User: The target is an amine oxidase domain-containing protein from Asticcacaulis, possibly just one domain of it: MRTSLAIIGAGLAGLTAGQRLIRRGFHVDIFDKGRGPGGRMSTRRETLAGQNLHFDHGAQYFTVRDRRFAAQVKTWEAQGLVAPWPEAGPQAYTGTPMMCSPLVDMAQATGVRFGVRIDGMVRDAHGWHLVSDAGSFGPYDAAIVAIPAEQASELLRWPAPEMAAVAARQISQPCWTTLVALPAPMPGHPPVTRAQGPVLAWIAHNATKPGRADDNSWVLQSTPGWAQANLALDRETAARMMIAAWRETNGGDLPEPAFSRGHLWRYARSAGSGEGYLWSDSRQVGVCGDWLIGPRVEAAWLSGFRLADAMAPLRTGT

The starting design is a 65-residue minibinder: PRSNYKTEEFLRLLREALRKGYIIRVKRFRRDGRPMALVYIFDPEGRPLYAFIVPDEDARRVLSE

Predicted structure:
């Protein structure tokens, strides 16, 4: 009988852990509250006048420092799932044709139950039972929590209070993101602009990323300070303010957008706790996520990778 | 399935927890169409003591008192 486990969260950390554990013979169920894979590496689809626009509304690019992640990126590149994006820097990569592309591939290979928010966990003699509004799942021999620190702290308060305490010490910075479709090109505007005053930290011509099918998608990201001061704004107001800031930095020379929409990432970035991952042998529960290492895509991957490697000997239920 | 003994133990522990000022958290859900509750009980310092999955009606018998 295969050891069964549940993974809560289908971001890169959860998918990496799941993929590795499936390959080592575990039975793995993965749950995510979202409608699709990717978490903070997701891509937002919008339809405008019968055309599909895709916006990388979370992570804009990633870099590679660790050789194990380099091997993964090389594999994804060979599959056409990532490509260099030198406009963001000499070692920058992005998913192709969308930021979420490598995660979509991983989610299809592992299987994910989307639209399921796990908000309770309890262990009995048969294993871990997971609870959502619509029902319960399990029991599982083990569980992995692969969601942002603030959510992990809430979920783990009863099941693993020592792990919840690690998560509770993390302070995440928020980010407002604005999706923009322009009606015309801006040939003088650089593909990437950073640190534009107190409002905008990032302006990207998303369509310049490799493999994108449109020419007019742009993504704006706020400074953390502006987002923190403006958490209560509605999405339309935040978008208008961020576009006004962009227009101001562009000398007032910004066409009226054909489409705009704001999105708040309440838990966009965490400095990292330093543990890498957490595992309790007595509880049979683990935790992974970028917040255990640092605010980088590679950190999410490494955290899931390391947790799965730590659990590989535990597959002994063959 | 559920016995009166298990129900009475849950009710006793929940009543004792309320009397002692312990922290109660409830997550409601459905299982095979039946309303259910996951009930967490913590001491006043927030340390976990007990958890139960019970019919919601059993939780409500005490929590609505």
């Amino acid at each position: 009988m295969r050891t069964s486990l549940a993974i809560i969260g289908a971001g890169l950390a959860g998918l990496t852990a799941g993929q590795r554990l499936i390959r080592r013979g575990f039975h793995v169920d993965i749950f995510d509250k979202g409608r699709g894979p990717g978490g903070r590496m997701s891509t937002r689809r919008e339809t405008l006048a019968g055309q599909n626009l895709h916006f990388d509304h979370g992570a804009q690019y990633f870099t590679v420092r660790d050789r194990r992640f380099a091997a993964q990126v090389k594999t994804w590149e060979a599959q056409g799932l990532v490509a260099p994006w030198p406009e963001a820097g000499p070692q920058a990569y992005t998913g192709t044709p969308m930021m979420c592309s490598p995660l979509v591939d991983m989610a299809q290979a592992t299987g994910v139950r989307f639209g399921v928010r796990i908000d309770g966990m309890v262990r009995d003699a048969h294993g871990w039972h997971l609870v959502s509004d619509a029902g319960s799942f399990g029991p599982y021999d083990a569980a992995i929590v692969a969601i942002p620190a603030e959510q992990a702290s809430e979920l783990l308060r009863w099941p693993a209070p020592e792990m919840a305490a690690v998560a509770a010490r993390q302070i995440s910075q928020p980010c407002w993101t604005t999706l923009v479709a322009l009606p015309a090109p801006m040939p003088g505007h650089p593909p990437v602009t950073r640190a534009q005053g107190p409002v905008l930290a990032w302006i990207a011509h998303n369509a310049t990323k490799p493999g994108r099918a449109d020419d007019n998608s742009w993504v704006l990201q706020s400074t953390p300070g502006w987002a923190q001061a403006n958490l209560a704004l509605d999405r339309e107001t935040a978008a208008r303010m961020m576009i006004a800031a962009w227009r101001e930095t562009n000398g007032g020379d910004l066409p009226e957008p054909a489409f705009s929409r704001g999105h708040l990432w309440r838990y966009a970035r965490s400095a990292g706790s330093g543990e890498g991952y957490l595992w309790s042998d007595s509880r049979q529960v683990g935790v992974c996520g970028d917040w255990l290492i640092g605010p980088r895509v590679e950190a999410a991957w490494l955290s899931g990778f390391r947790l799965a490697d730590a659990m590989a000997p535990l597959r002994t239920g063959t | 399935p559920r016995s009166n003994y298990k129900t009475e133990e849950f009710l006793r522990l929940l009543r004792e927890a309320l009397r002692k000022g312990y922290i109660i958290r409830v997550k409601r859900f459905r299982r095979d169409g039946r309303p259910m509750a996951l009930v967490y009980i913590f001491d006043p310092e927030g340390r976990p003591l007990y958890a139960f999955i019970v019919p919601d009606e059993d939780a409500r018998r005490v929590l609505s008192e």

Where do they meet?

Advisor: The structures and binding effects here are all predictions, not experimental findings. Three binder strands lie against the target's strands around V122 and V131 and the nearby stretch from E154 to P161. Binder F29, L38 and I53 cover the valine patch, while Y40, F42, P48, Y50 and A51 gather around target W158. Binder R25 sits near target E154 and R157. Each trial is compared with the template, meaning the best design so far.

User: Does the L38I variant lose affinity for the target?

Advisor: Yes, predicted affinity drops sharply. On the binder's second strand, L38 rests against target G120, V122 and V131. With isoleucine, no reliable binding arrangement emerges. The side chains are the same size, so branching next to the backbone may be what fits poorly. L38 stays.

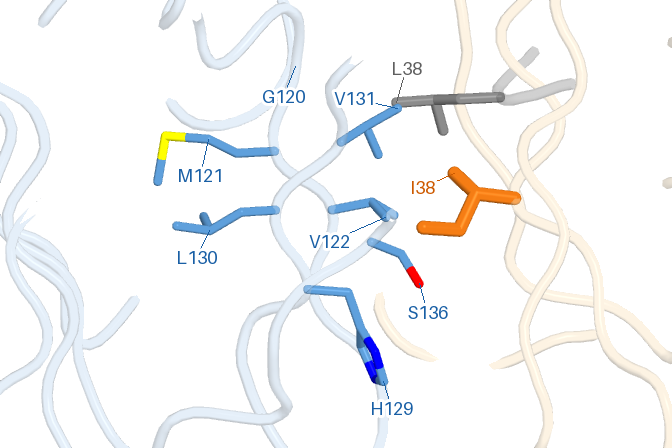
L38I near target G120, V122 and V131, with the old side chain gray, the new one orange and target residues blue. The close-ups each come from a single predicted structure, whose polar contacts are dashed; the description keeps to bonds found in a majority of the models.

User: Would a variant with Y5L and R31Q outcompete the template?

Advisor: Yes, it is predicted to, and both substitutions carry forward. Binder loop position 5 has no lasting target contact before or after. On the first strand, R31 only grazes target S136, whereas Q31 hydrogen-bonds to its backbone and side chain. Binder R30 also gains a backbone-to-backbone hydrogen bond with target G135. The shorter, neutral amide may suit this strand edge, though neither substitution is tested alone.

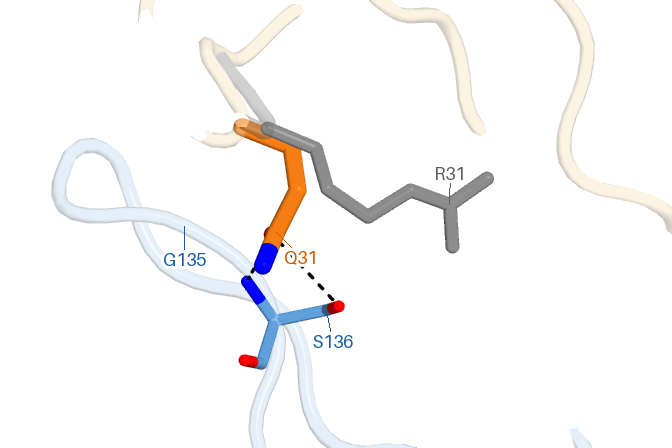
R31Q beside target G135 and S136.

User: How does Y40I with L49E stack up against the template?

Advisor: Far behind it in predicted binding, so both are dropped. Binder Y40, on the second strand, hydrogen-bonds to the backbone of target M121 and leans on W158, which third-strand L49 just brushes. The variant cannot be placed with confidence. Isoleucine lacks tyrosine's ring and hydroxyl, and glutamate brings charge near a hydrophobic surface, so either could be responsible.

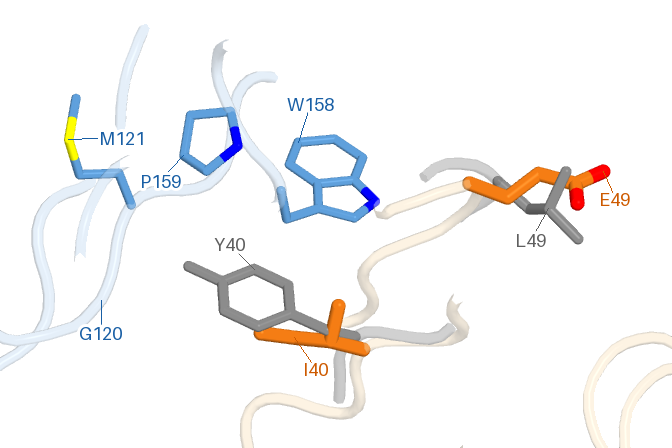
Y40I and L49E laid onto the earlier design's pose, near target M121 and W158.

User: Does F29Q cost affinity?

Advisor: Yes, the computed loss is large, and F29 stays. This first-strand ring lies across target V131, D133, G135 and S136, and with glutamine the binder finds no convincing position. A flexible polar side chain probably cannot replace that broad, flat surface.

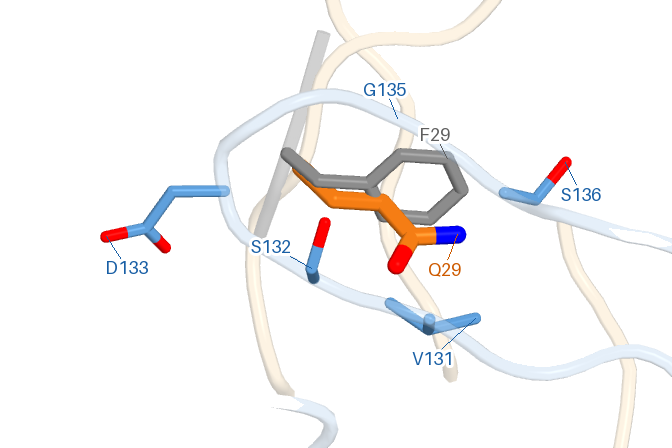
F29Q laid onto the earlier design's pose, near target V131, D133, G135 and S136.

User: Would L38R outcompete the template?

Advisor: No, it is expected to lose, and the template stands. The binder docks differently, with R38 touching target T249 and hydrogen-bonding to its backbone. The patch formed by target G120, V122 and V131 likely has no place for a long, charged side chain.

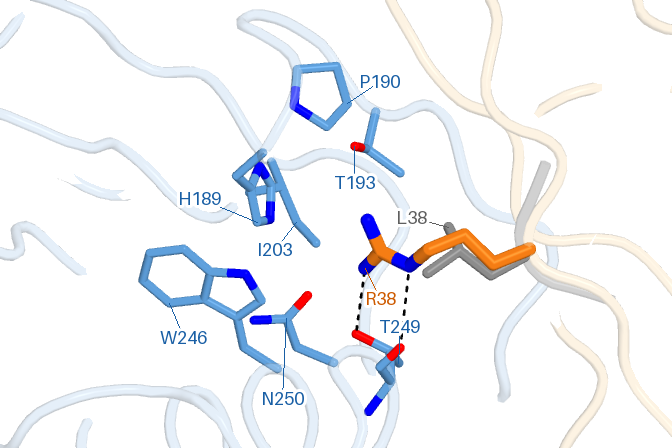
L38R with the old binder laid onto the new pose, near target W246, T249 and N250.

User: How does F29I compare on binding?

Advisor: It is predicted to fall behind, so it is not kept. The binder shifts, and I29 meets target D119 instead of the surface from V131 to S136. Hydrophobicity alone seems insufficient at this position.

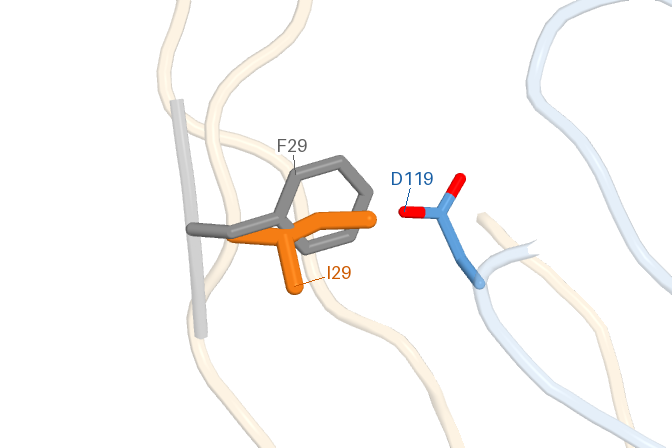
F29I with the old binder laid onto the new pose, near target D119.

User: Does the F29Y variant lose affinity?

Advisor: No, modelled affinity is about the same, and the template keeps F29. Tyrosine covers the same target residues: V131, D133, G135 and S136. Set beside glutamine and isoleucine, this suggests that the aromatic ring matters and the hydroxyl adds little.

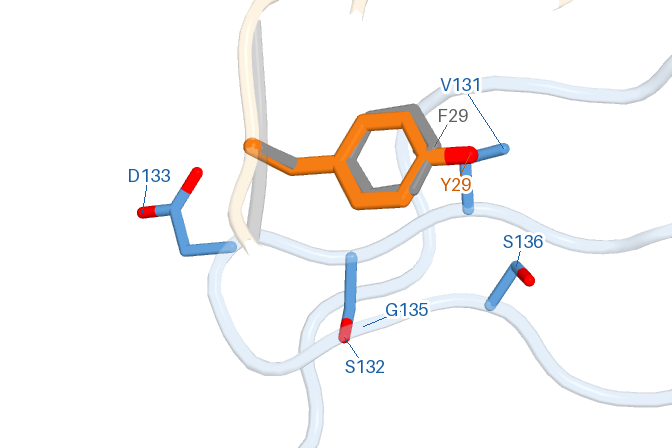
F29Y against target V131, D133, G135 and S136.

User: Would R25E beat the template to the target?

Advisor: Yes, the predictions say it would, and it becomes the template. On the first strand, R25 forms a salt bridge with target E154 but lies against the similarly charged R157. E25 reverses this, pairing with R157 while sitting near E154. The bond between binder R30 and target G135 is lost. Each version has both attraction and repulsion, so R157 may simply be the better-placed partner.

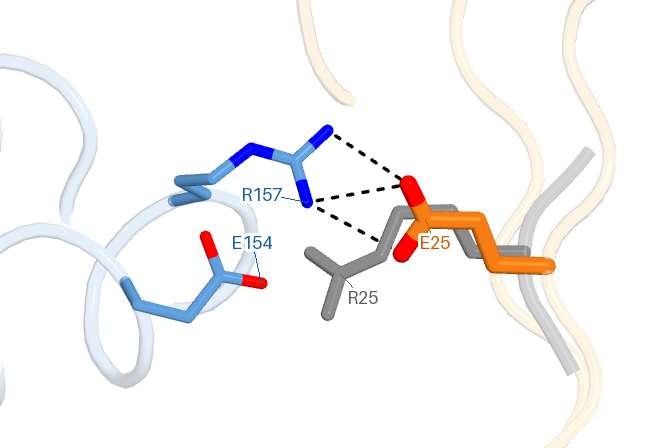
R25E beside target E154 and R157.

User: How does P48Y stack up?

Advisor: Far behind in computed binding, so P48 stays. This binder loop proline nestles against target W158 and P161, and the tyrosine variant has no dependable docking. The larger ring may crowd that spot, or the loop may need proline's rigidity.

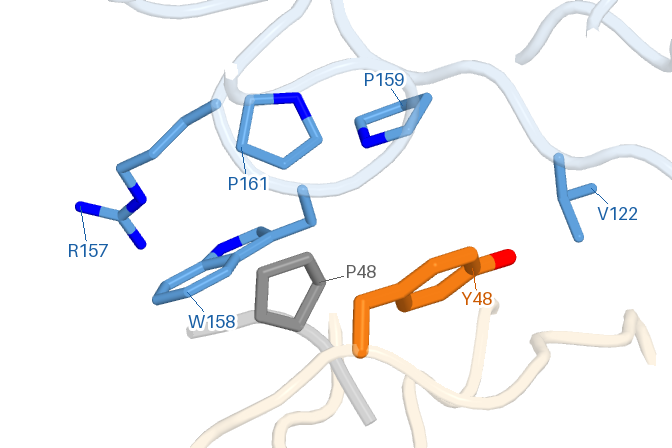
P48Y near target W158, P159 and P161.

User: Is affinity lost with L38P and P48L together?

Advisor: Yes, a great deal by prediction, and neither is kept. The binder moves: position 38 leaves the valine patch for target P97, and position 48 leaves W158 and P161 for target M98. Proline tends to disrupt strands, and leucine may loosen the loop, but their effects cannot be separated.

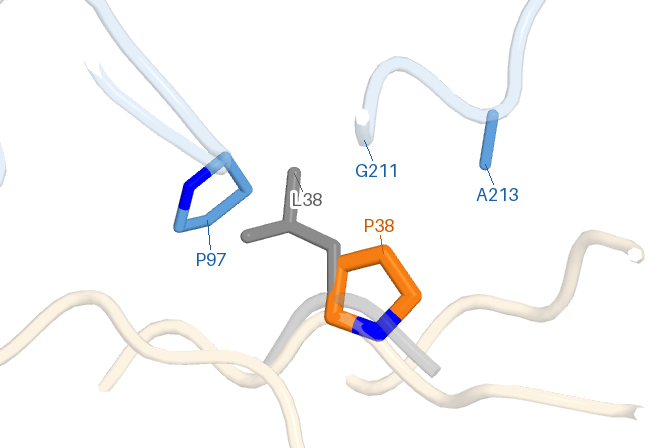
L38P with the old binder laid onto the new pose, near target P97, G211 and A213.

User: Would K27T with F42I outcompete the template?

Advisor: No, it is expected to lose by a wide margin, leaving the template unchanged. First-strand K27 touches target D119 and hydrogen-bonds to its backbone, while second-strand F42 lies against target R157 and W158. The variant's placement is uncertain. Both replacements are shorter and branch near the backbone, so either might fail to reach its partners.

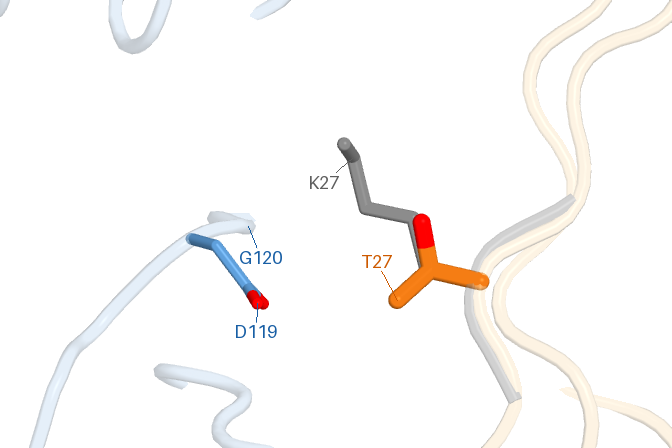
K27T laid onto the earlier design's pose, near target D119 and G120.

User: Where does F52A stand against the template?

Advisor: Far ahead in predicted binding, and it carries forward. On the third strand, F52 has no persistent target contact, and A52 only skims target V122. Elsewhere, binder S3 now meets target W158, and N4 touches target A125 and hydrogen-bonds to its backbone, while binder A51 loses contact with V122. Removing the ring may let the binder's N-terminal loop settle onto the target, but the contacts at position 52 do not themselves explain the gain.

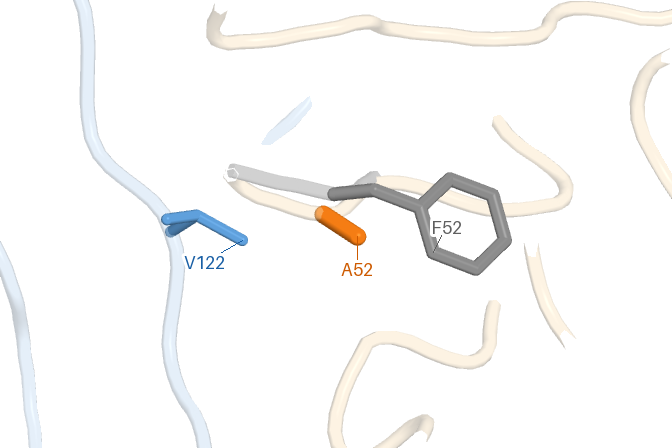
F52A near target V122.

User: Does N4D give up affinity?

Advisor: No, predicted affinity is roughly preserved, and N4 stays. Aspartate in this binder loop still touches target D124 but loses the contact and hydrogen bond with A125. That bond therefore seems dispensable, and is unlikely to account alone for the effect of F52A.

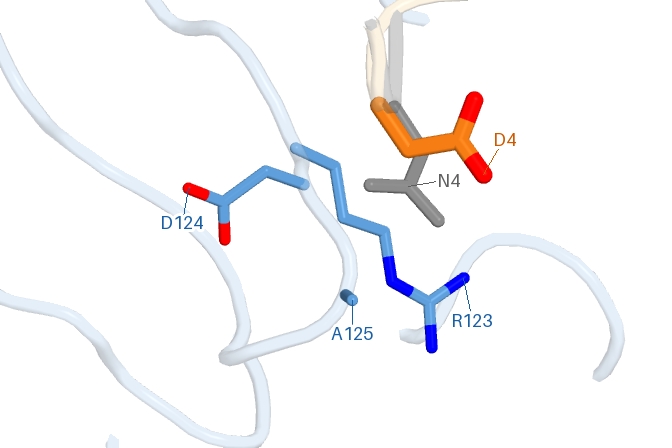
N4D beside target R123, D124 and A125.

User: Would K27R outcompete the template?

Advisor: Probably not; they are modelled as evenly matched, so K27 stays. In this template, lysine simply rests against target D119. Arginine keeps that contact, adding a hydrogen bond to the D119 backbone and a salt bridge with target E154. It also approaches target R157, whose positive charge may cancel the benefit.

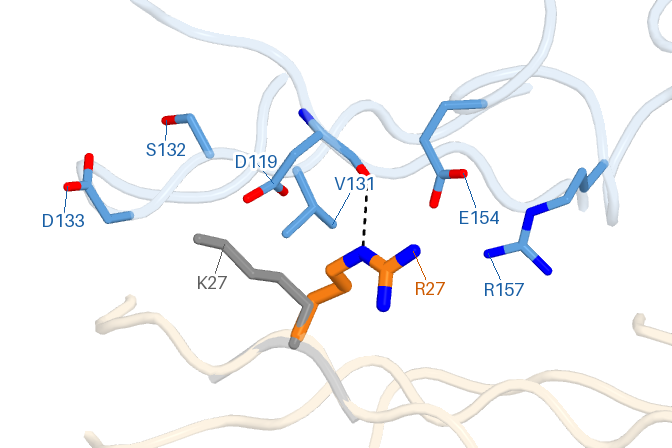
K27R near target D119, E154 and R157.

User: Which design is best overall?

Advisor: The one carrying Y5L, R25E, R31Q and F52A, which is predicted to bind far better than the start, with a confidently modelled interface: PRSNLKTEEFLRLLREALRKGYIIEVKRFRQDGRPMALVYIFDPEGRPLYAAIVPDEDARRVLSE

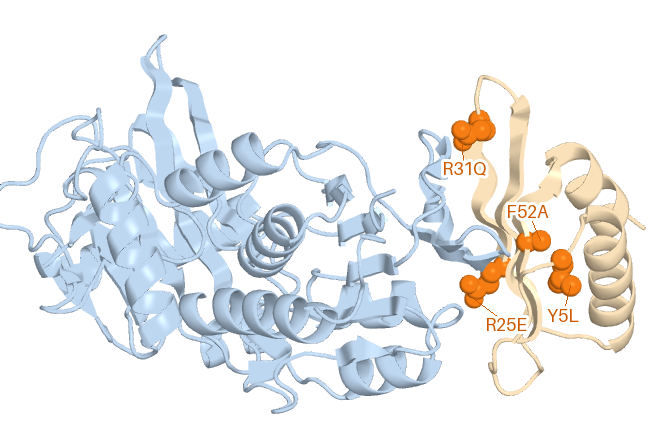
The whole final complex, with the target pale blue, the binder pale orange and side chains that differ from the start as orange spheres.

User: What does this target want from a binder?

Advisor: The predictions favor a closely fitted hydrophobic core: an aromatic ring at binder position 29 over target V131 to S136, leucine at 38 against G120, V122 and V131, and proline at 48 beside W158 and P161. They also support keeping binder Y40 and F42 around target W158, although each is only replaced alongside another substitution.

At the edges, they favor glutamate at binder position 25 facing target R157, and a small alanine at 52. Glutamine at 31 near target S136 is favored in combination with leucine at 5. Position 27 accepts lysine or arginine, and position 4 asparagine or aspartate.

The predictions argue against isoleucine or arginine at 38, and probably proline too, as well as non-aromatic replacements at 29 and a bulky ring at 48. In the core, shape appears to count as much as hydrophobicity, and any charge placed near target E154 and R157 has to be weighed against both.